Replacements in an antibody Fv directed at a HicB family antitoxin

Target, a type II toxin-antitoxin system HicB family antitoxin: MQVFVVYETKESWAECNSYGEPAKYDVTAGVCSTEDKAQALVDQLKEGQEAFPPEDRSEFHFDEFTLDGELP

Starting Fv, numbered sequentially along each chain: VH: QVQLQESGPGLVKPSETLSVTCTVSGGSISSRYYVWGWIRQPPGKGLEWIGSIYSDGRTNYNPSLKSRVTISVDTSKNQFSLKLSSVTAADTAVYYCARSKDEYYNRYGDYTSGGFRHWGQGTLVTVSS VL: DIQMTQSPSTLSASVGDSVTITCRASQSVYRLLAWYQQKPGKAPKLLIYKANRLYSGVPSRFSGSGSGTEFTLTISSLQPDDFATYYCQQYASSSTTFGQGTKLEIK

This is the structural model for those sequences.
């Protein structure tokens, strides 16, 4: 069974590269049952960022995962 | 254009609970990416952050006030509220509500309040017997 | 808790001057620092966030710099509208703290 995890890419200002740029990391923004729903959620989240200047906007993406079989 | 408007009791007796409500218009209290904060200012003094509530319902409180503070949201009224218990004259201040954009301060996704971009006009609450 | 100390507490200057206000943190706040302007009877207004980013609608004569524990707000070519109290704010932890304020007065 496939699931699609939607991520928001955030910045860590406690950790910077050699150019003084913040490190980037992903936090979970949602879990979807299909790729189409995951893409729709990404598009919705991006639209919600339009109130902010480009430099303040978060980035979003999703990845596919296979659920392991679970015993009852 | 989001607008924030505080409403409060004006006068509160010592040992009672101070309650202030912020009404939000031109935007939704449930909107993702926003942080809702309470800041106070005693007359003639500086700014003191009281606490913030995030879109997922988590709260952060000023450690010096944490035992007396509750911040809550009423989505049906598009409001968020501050309750401060066991007040004294030291709690006399102008109380501001404000909105910021969410911000994480470390790679573990721990929230901070961010810079407050929109403020209400403030409401004076006096604690007097 | 992270303490923020502003200097000077009061600053006198004339229209047309350039001034610098300093904010020092008790531990690193990285670049997670904001500056506010406040006039009597009014709510604070955000000027600068992330140490050096100018908030929308703020005149370009305002600028911020610094990282870690030392930060400055510079106001070039002072205008009459700039005489106010200025606050820094760190937001580098779950709690946020303001500096005690710097009052900029007309000489």

All structures and binding effects described here were computed, and none was measured.

(1) The first variant was light R31Y, in CDR-L1. The starting design, which served as the template, could not be placed reliably on the target, so R31 had no known partners. Predicted affinity was lower. The variant's placement was just as uncertain, leaving no structural explanation for the cost of trading a positive charge for an aromatic ring.

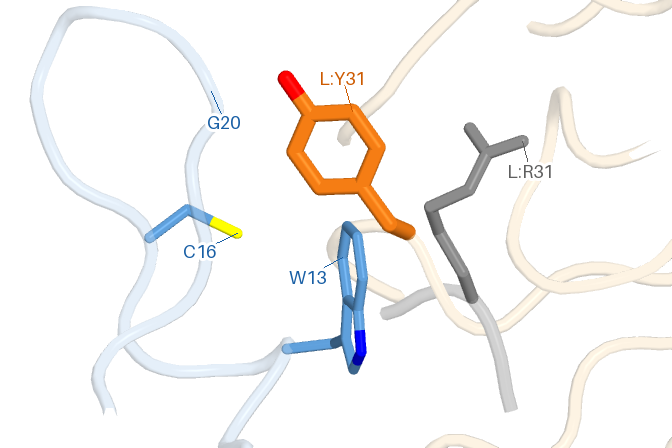
Light R31Y near target W13, C16 and G20, with the old side chain in gray, the new one in orange and target residues in blue. Here and below, any dashes link polar atoms that lie close in one sampled model; the text follows the consensus of the predictions, so the two can differ.

(2) Heavy Y33F removed a hydroxyl from a CDR-H1 residue whose contacts in the starting design were likewise unknown. The variant was a better predicted binder and became the template. It had a credible pose, with F33 against target L45, G48 and Q49 on a helix, along with F52 and F60. That patch is largely nonpolar, and phenylalanine probably suited it because it could cover the surface without burying a polar group.

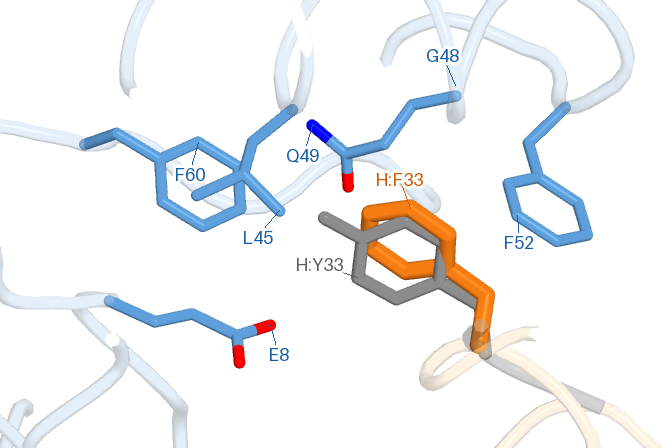
Heavy Y33F with target E8, L45, G48, Q49, F52 and F60.

(3) Heavy Y105G stripped the side chain from a CDR-H3 residue that only grazed target S12, W13 and A14. Predicted affinity was about the same, and the template was kept. G105 still brushed target S12, while light K50 gained a salt bridge to target D56. The ring may have contributed little in this template, or the new bridge may have offset its loss.

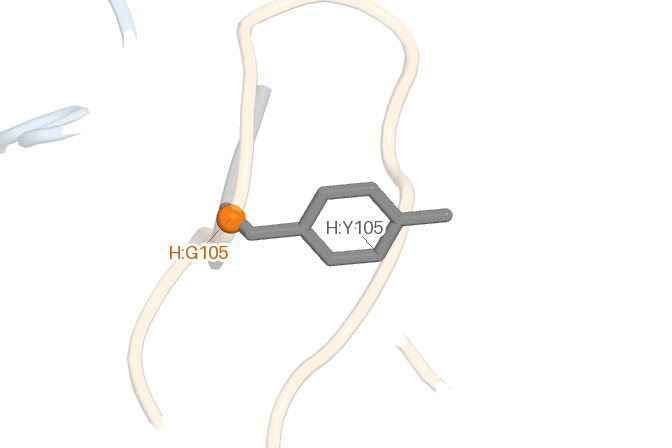
Heavy Y105G, with no target residue near enough to be drawn.

(4) Light L32V shortened a CDR-L1 side chain that rested against target W13. The predicted effect was neutral, so leucine stayed. Valine reached the same tryptophan, suggesting that either aliphatic residue could supply this contact.

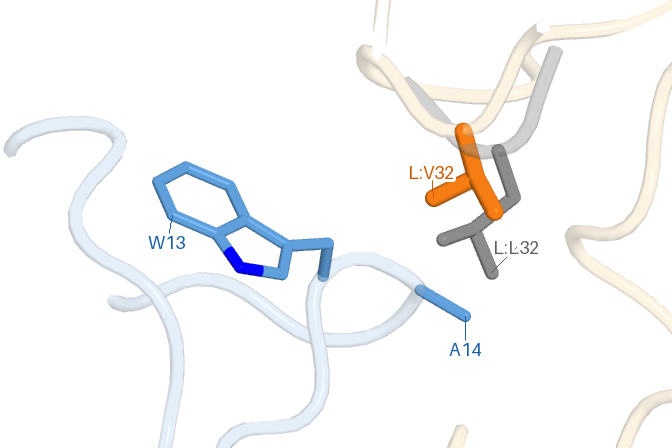
Light L32V with target W13 and A14.

(5) Heavy R107K altered a CDR-H3 arginine that lay against target E15 and Y25 and formed a salt bridge with E15. Predicted affinity hardly moved, and the replacement was not adopted. Lysine kept the charge but made no lasting contact with the target. Apparently the bridge was worth little, as is common for exposed ion pairs that compete with water.

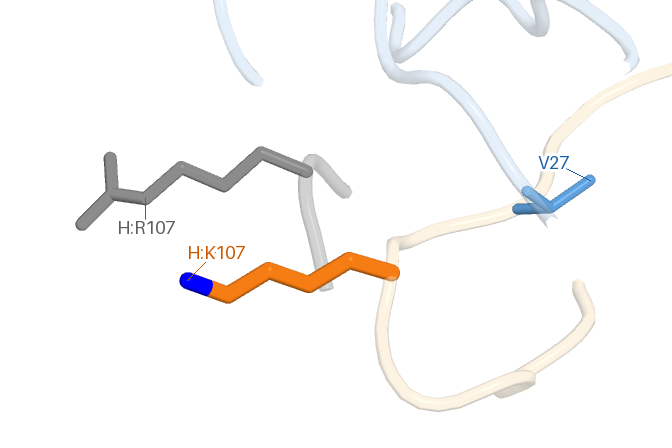
Heavy R107K near target V27, with the old binder superimposed on the new pose.

(6) Heavy D102Y replaced the CDR-H3 aspartate that formed a salt bridge with target K10. This variant was expected to be a weaker binder and was set aside. Tyrosine only skimmed K10. Heavy R32 also lost its salt bridge to target E8, gaining a hydrogen bond to the target A29 backbone, and light R53 came away from target E55. Losing the charge pairs on the E8 and K10 strand was the likely cost.

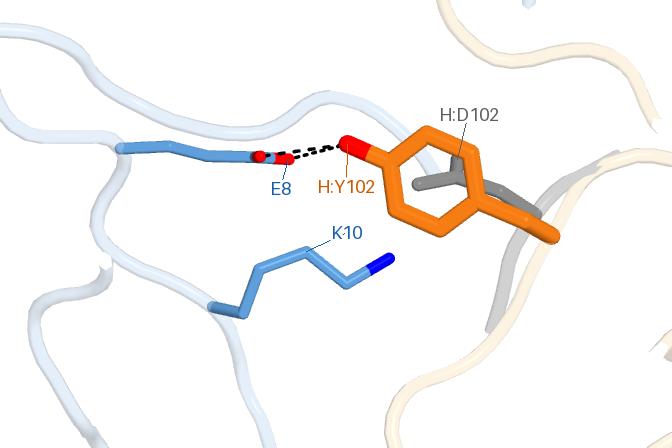
Heavy D102Y with target E8 and K10.

(7) The next variant combined heavy Y104L + light Y30S + light R31Y. In the template, heavy Y104 of CDR-H3 lay against target K10 and V27, light Y30 against target W13 and A14, and light R31 against target W13. Predicted affinity was higher, and all three were carried into the new template. Heavy L104 contacted target K10 and Y25 and used its backbone to hydrogen bond with target S12. Light S30 hydrogen bonded to the target W13 backbone, while light Y31 had no persistent partner. Light L32 gained contact with target A14, and heavy R107 lost its bridge to target E15. Smaller side chains may have let both loops settle closer, but no single replacement could be credited.

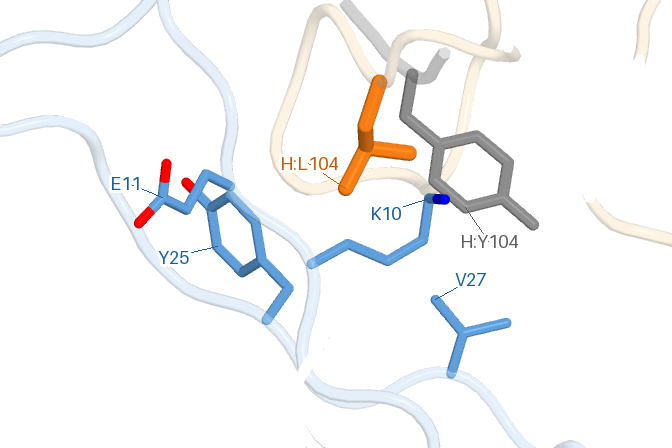
Heavy Y104L, one of the three replacements, with target K10, E11, Y25 and V27.

(8) Heavy N106M put a longer, nonpolar side chain in place of a CDR-H3 asparagine that made only glancing contact with target S12, E15 and Y25. The predicted effect was strongly negative, and the template stood. Methionine settled against target W13 and the pose shifted. Heavy F33 lost target F52, and heavy L104 lost target K10 and Y25. Heavy K101 picked up target R57 and S58, but heavy E103 came near the similarly charged target D56. The new hydrophobic contact seemed to come at the expense of better ones.

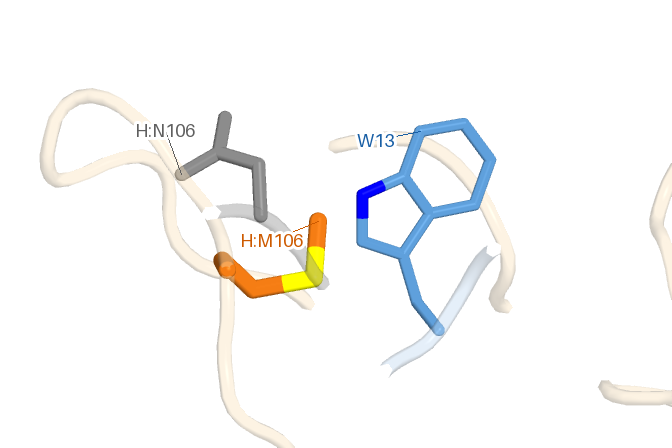
Heavy N106M with target W13, the old binder overlaid on the new pose.

(9) Heavy T112R added a positive charge at a CDR-H3 position with no regular target contact. The variant was neither a better nor a poorer predicted binder, so threonine remained. Arginine found no partner either. Although the target is acidic overall, extra charge away from its surface appeared to offer nothing.

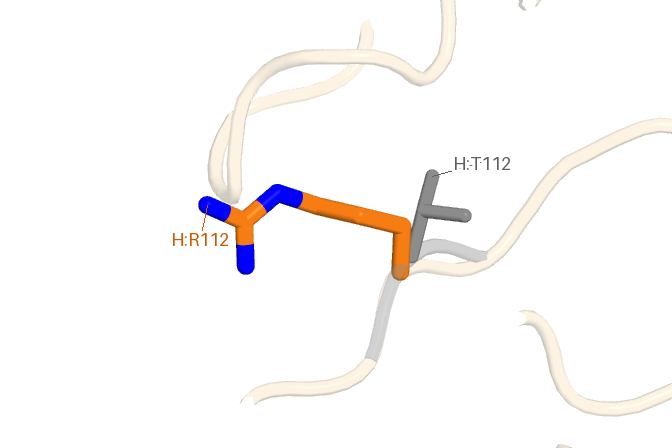
Heavy T112R, with no target residue within drawing range.

(10) Heavy Y111N exchanged a CDR-H3 ring lying against target K10 for a small amide. Predicted affinity was essentially unchanged, and so was the template. N111 touched K10 only lightly, and light Y31 gained contact with target C16. The ring looked dispensable, perhaps because heavy D102 and L104 already engaged that lysine.

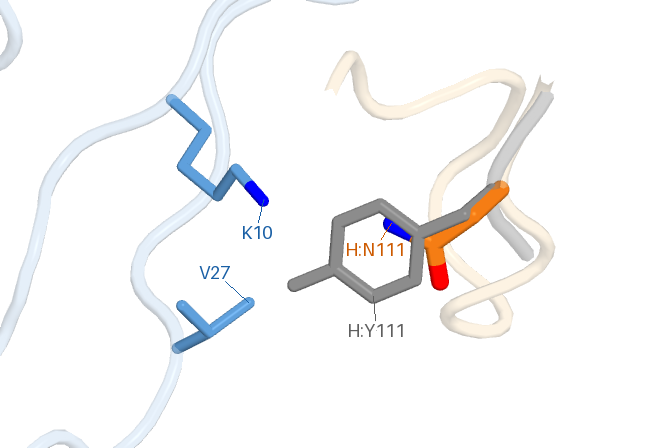
Heavy Y111N with target K10 and V27.

(11) Heavy L104I moved the branch point of the side chain that contacted target K10 and Y25, at a residue whose backbone bonded to target S12. The predicted effect was positive, making this the template. Isoleucine lay against K10, S12 and Y25. Position 104 no longer made the hydrogen bond, though the backbone of heavy Y105 bonded to S12 in this design, and light Y31 reached target C16. Branching next to the backbone restricts local motion and may have fitted the loop more snugly to the target's strands.

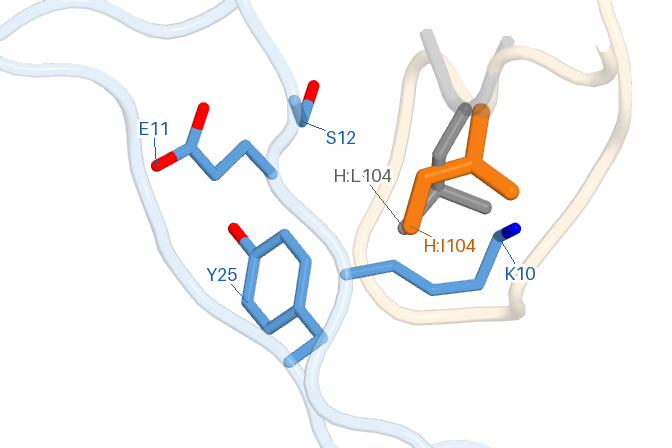
Heavy L104I with target K10, E11, S12 and Y25.

(12) Heavy Y105G was tried again, now at a residue whose backbone hydrogen bonded to target S12. The variant was a much poorer predicted binder and was dropped. Glycine merely brushed target S12 and Y25, and the bond was gone. Light S30 lost target A14 and light Y31 lost target C16, although heavy D102 did move away from the like charge of target E8. Glycine can make backbone bonds too, so its flexibility was the probable cause. That would also fit variant 3, where this residue had no such bond to lose.

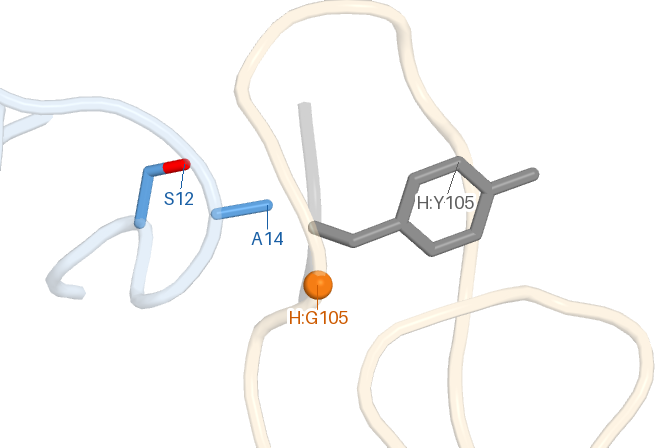
Heavy Y105G with target S12 and A14.

(13) Heavy Y34A cut back the CDR-H1 ring that sat against target F52. Predicted affinity was far lower, so tyrosine was retained. Alanine made no stable contact and the binder shifted. Heavy F33 lost target F52, heavy R32 lost its bridge to target E8, and heavy K101 lost its bond to the target D56 backbone. New contacts, including heavy R99 with target F52, did not compensate. The adjacent rings at heavy 33 and 34 probably worked together to hold the target's phenylalanine.

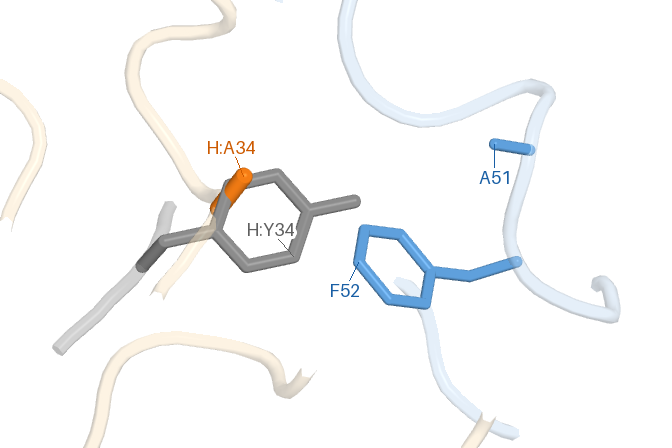
Heavy Y34A with target A51 and F52.

(14) Heavy N106M was repeated with isoleucine at heavy 104, the asparagine still just skirting target S12, E15 and Y25. It was expected to be a much weaker binder and was not kept. Methionine again went to target W13 and the pose moved. Heavy I104 left target K10 for W13, heavy F33 lost target F52, and heavy E103 approached target D56. The similar result on two templates suggested that a lightly contacting residue can still matter for how a loop sits.

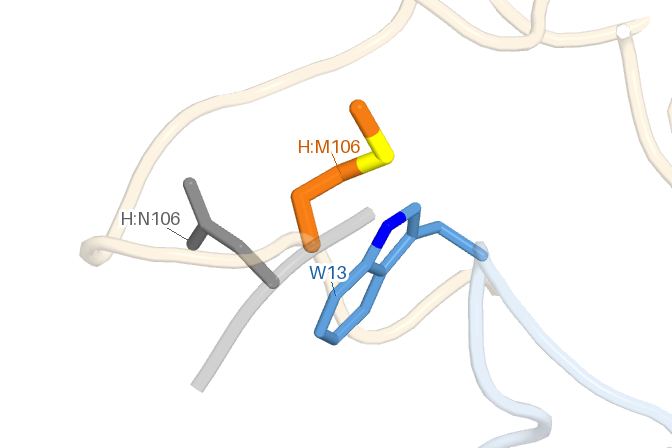
Heavy N106M with target W13, showing the old binder aligned to the new pose.

(15) Light S30F placed a ring where serine hydrogen bonded to the target W13 backbone and touched target A14. Predicted affinity fell sharply, and the template was unchanged. Phenylalanine kept the A14 contact but not the bond. Its side chain cannot hydrogen bond in serine's place, and its bulk may have kept CDR-L1 from approaching the target loop.

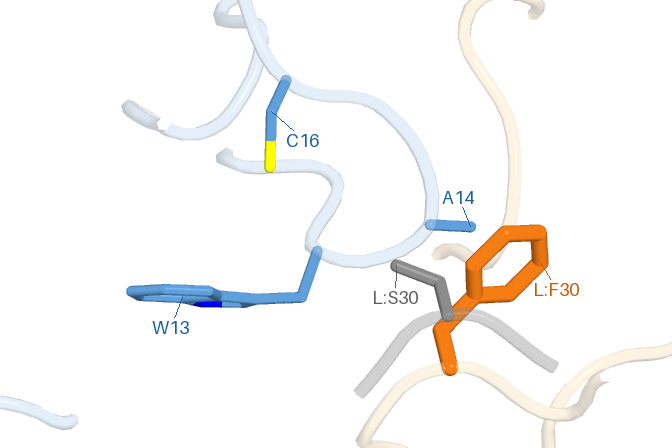
Light S30F with target W13, A14 and C16.

(16) Light S30L tested an aliphatic side chain at the same serine, the partner of target W13 and A14. The predicted effect was large and negative, so serine stayed. No dependable pose emerged, and no new contacts could be assigned. Together with the phenylalanine result, this pointed to a preference for a small polar residue here.

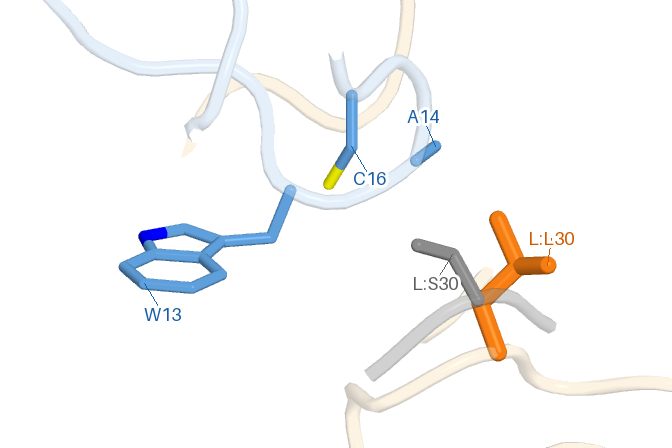
Light S30L near target W13, A14 and C16.

(17) Heavy I104W enlarged the side chain nestled against target K10, S12 and Y25. This was a far poorer predicted binder, and isoleucine was kept. Tryptophan contacted target K10 and V27, as the original tyrosine had, and gave up S12 and Y25. Both aromatics thus lay differently from leucine and isoleucine, suggesting that the space beside Y25 suited a compact aliphatic group.

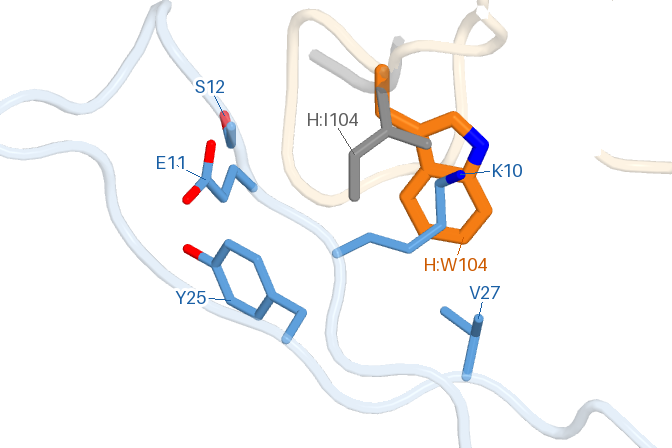
Heavy I104W with target K10, E11, S12, Y25 and V27.

(18) Heavy R32F replaced a CDR-H1 arginine that formed a salt bridge with target E8 and lay along target A29 and L45. Predicted affinity was much lower, and the variant was discarded. Phenylalanine retained only L45. Arginine probably did two jobs, covering nonpolar surface with its stem and pairing with the glutamate at its tip, and the ring could do only part of the first.

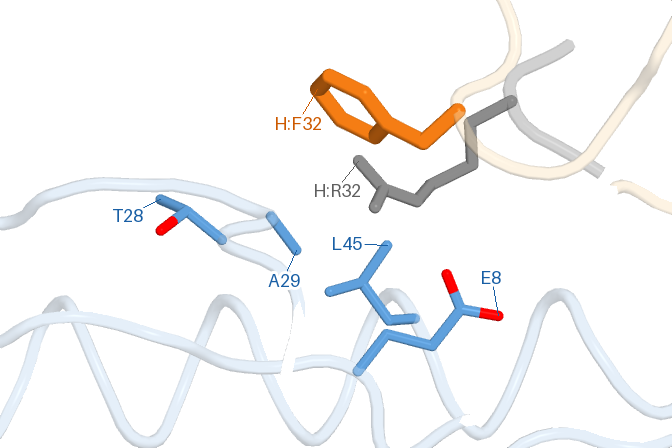
Heavy R32F with target E8, T28, A29 and L45.

The best design overall was variant 11, which differed from the start by heavy Y33F + heavy Y104I + light Y30S + light R31Y. Its predicted affinity was far higher than that of the starting design, although the modelled interface was only moderately certain.

Final Fv: VH: QVQLQESGPGLVKPSETLSVTCTVSGGSISSRFYVWGWIRQPPGKGLEWIGSIYSDGRTNYNPSLKSRVTISVDTSKNQFSLKLSSVTAADTAVYYCARSKDEIYNRYGDYTSGGFRHWGQGTLVTVSS VL: DIQMTQSPSTLSASVGDSVTITCRASQSVSYLLAWYQQKPGKAPKLLIYKANRLYSGVPSRFSGSGSGTEFTLTISSLQPDDFATYYCQQYASSSTTFGQGTKLEIK

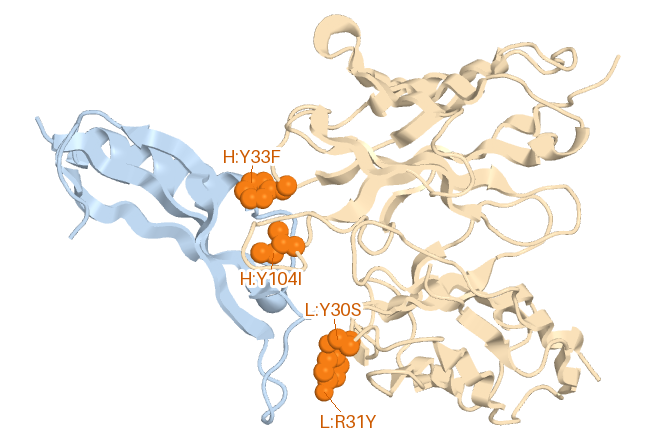
The final complex, with the target in pale blue, the binder in pale orange and side chains that differ from the start as orange spheres.

For this target, the predictions favored phenylalanine at heavy 33 on the patch around target L45, F52 and F60, supported by tyrosine at heavy 34. Along the target's strands they favored arginine at heavy 32 for target E8, aspartate at heavy 102 for target K10, and isoleucine at heavy 104 between target K10, S12 and Y25. At the target's W13 loop, they favored serine at light 30 for its bond to the target backbone, while leucine and valine served equally at light 32. Heavy K101 and R117 and light Y49 and R53 gathered around target D56 in the model, but were never varied. Heavy 107, 111 and 112 each tolerated the one replacement tried, and light Y31 showed no benefit on its own.

The predictions argued against trading the charges at heavy 32 and 102 for rings, shrinking heavy 34, and putting bulky nonpolar residues at light 30, tryptophan at heavy 104 or methionine at heavy 106. They also disfavored glycine at heavy 105 once that residue's backbone was bonded to target S12.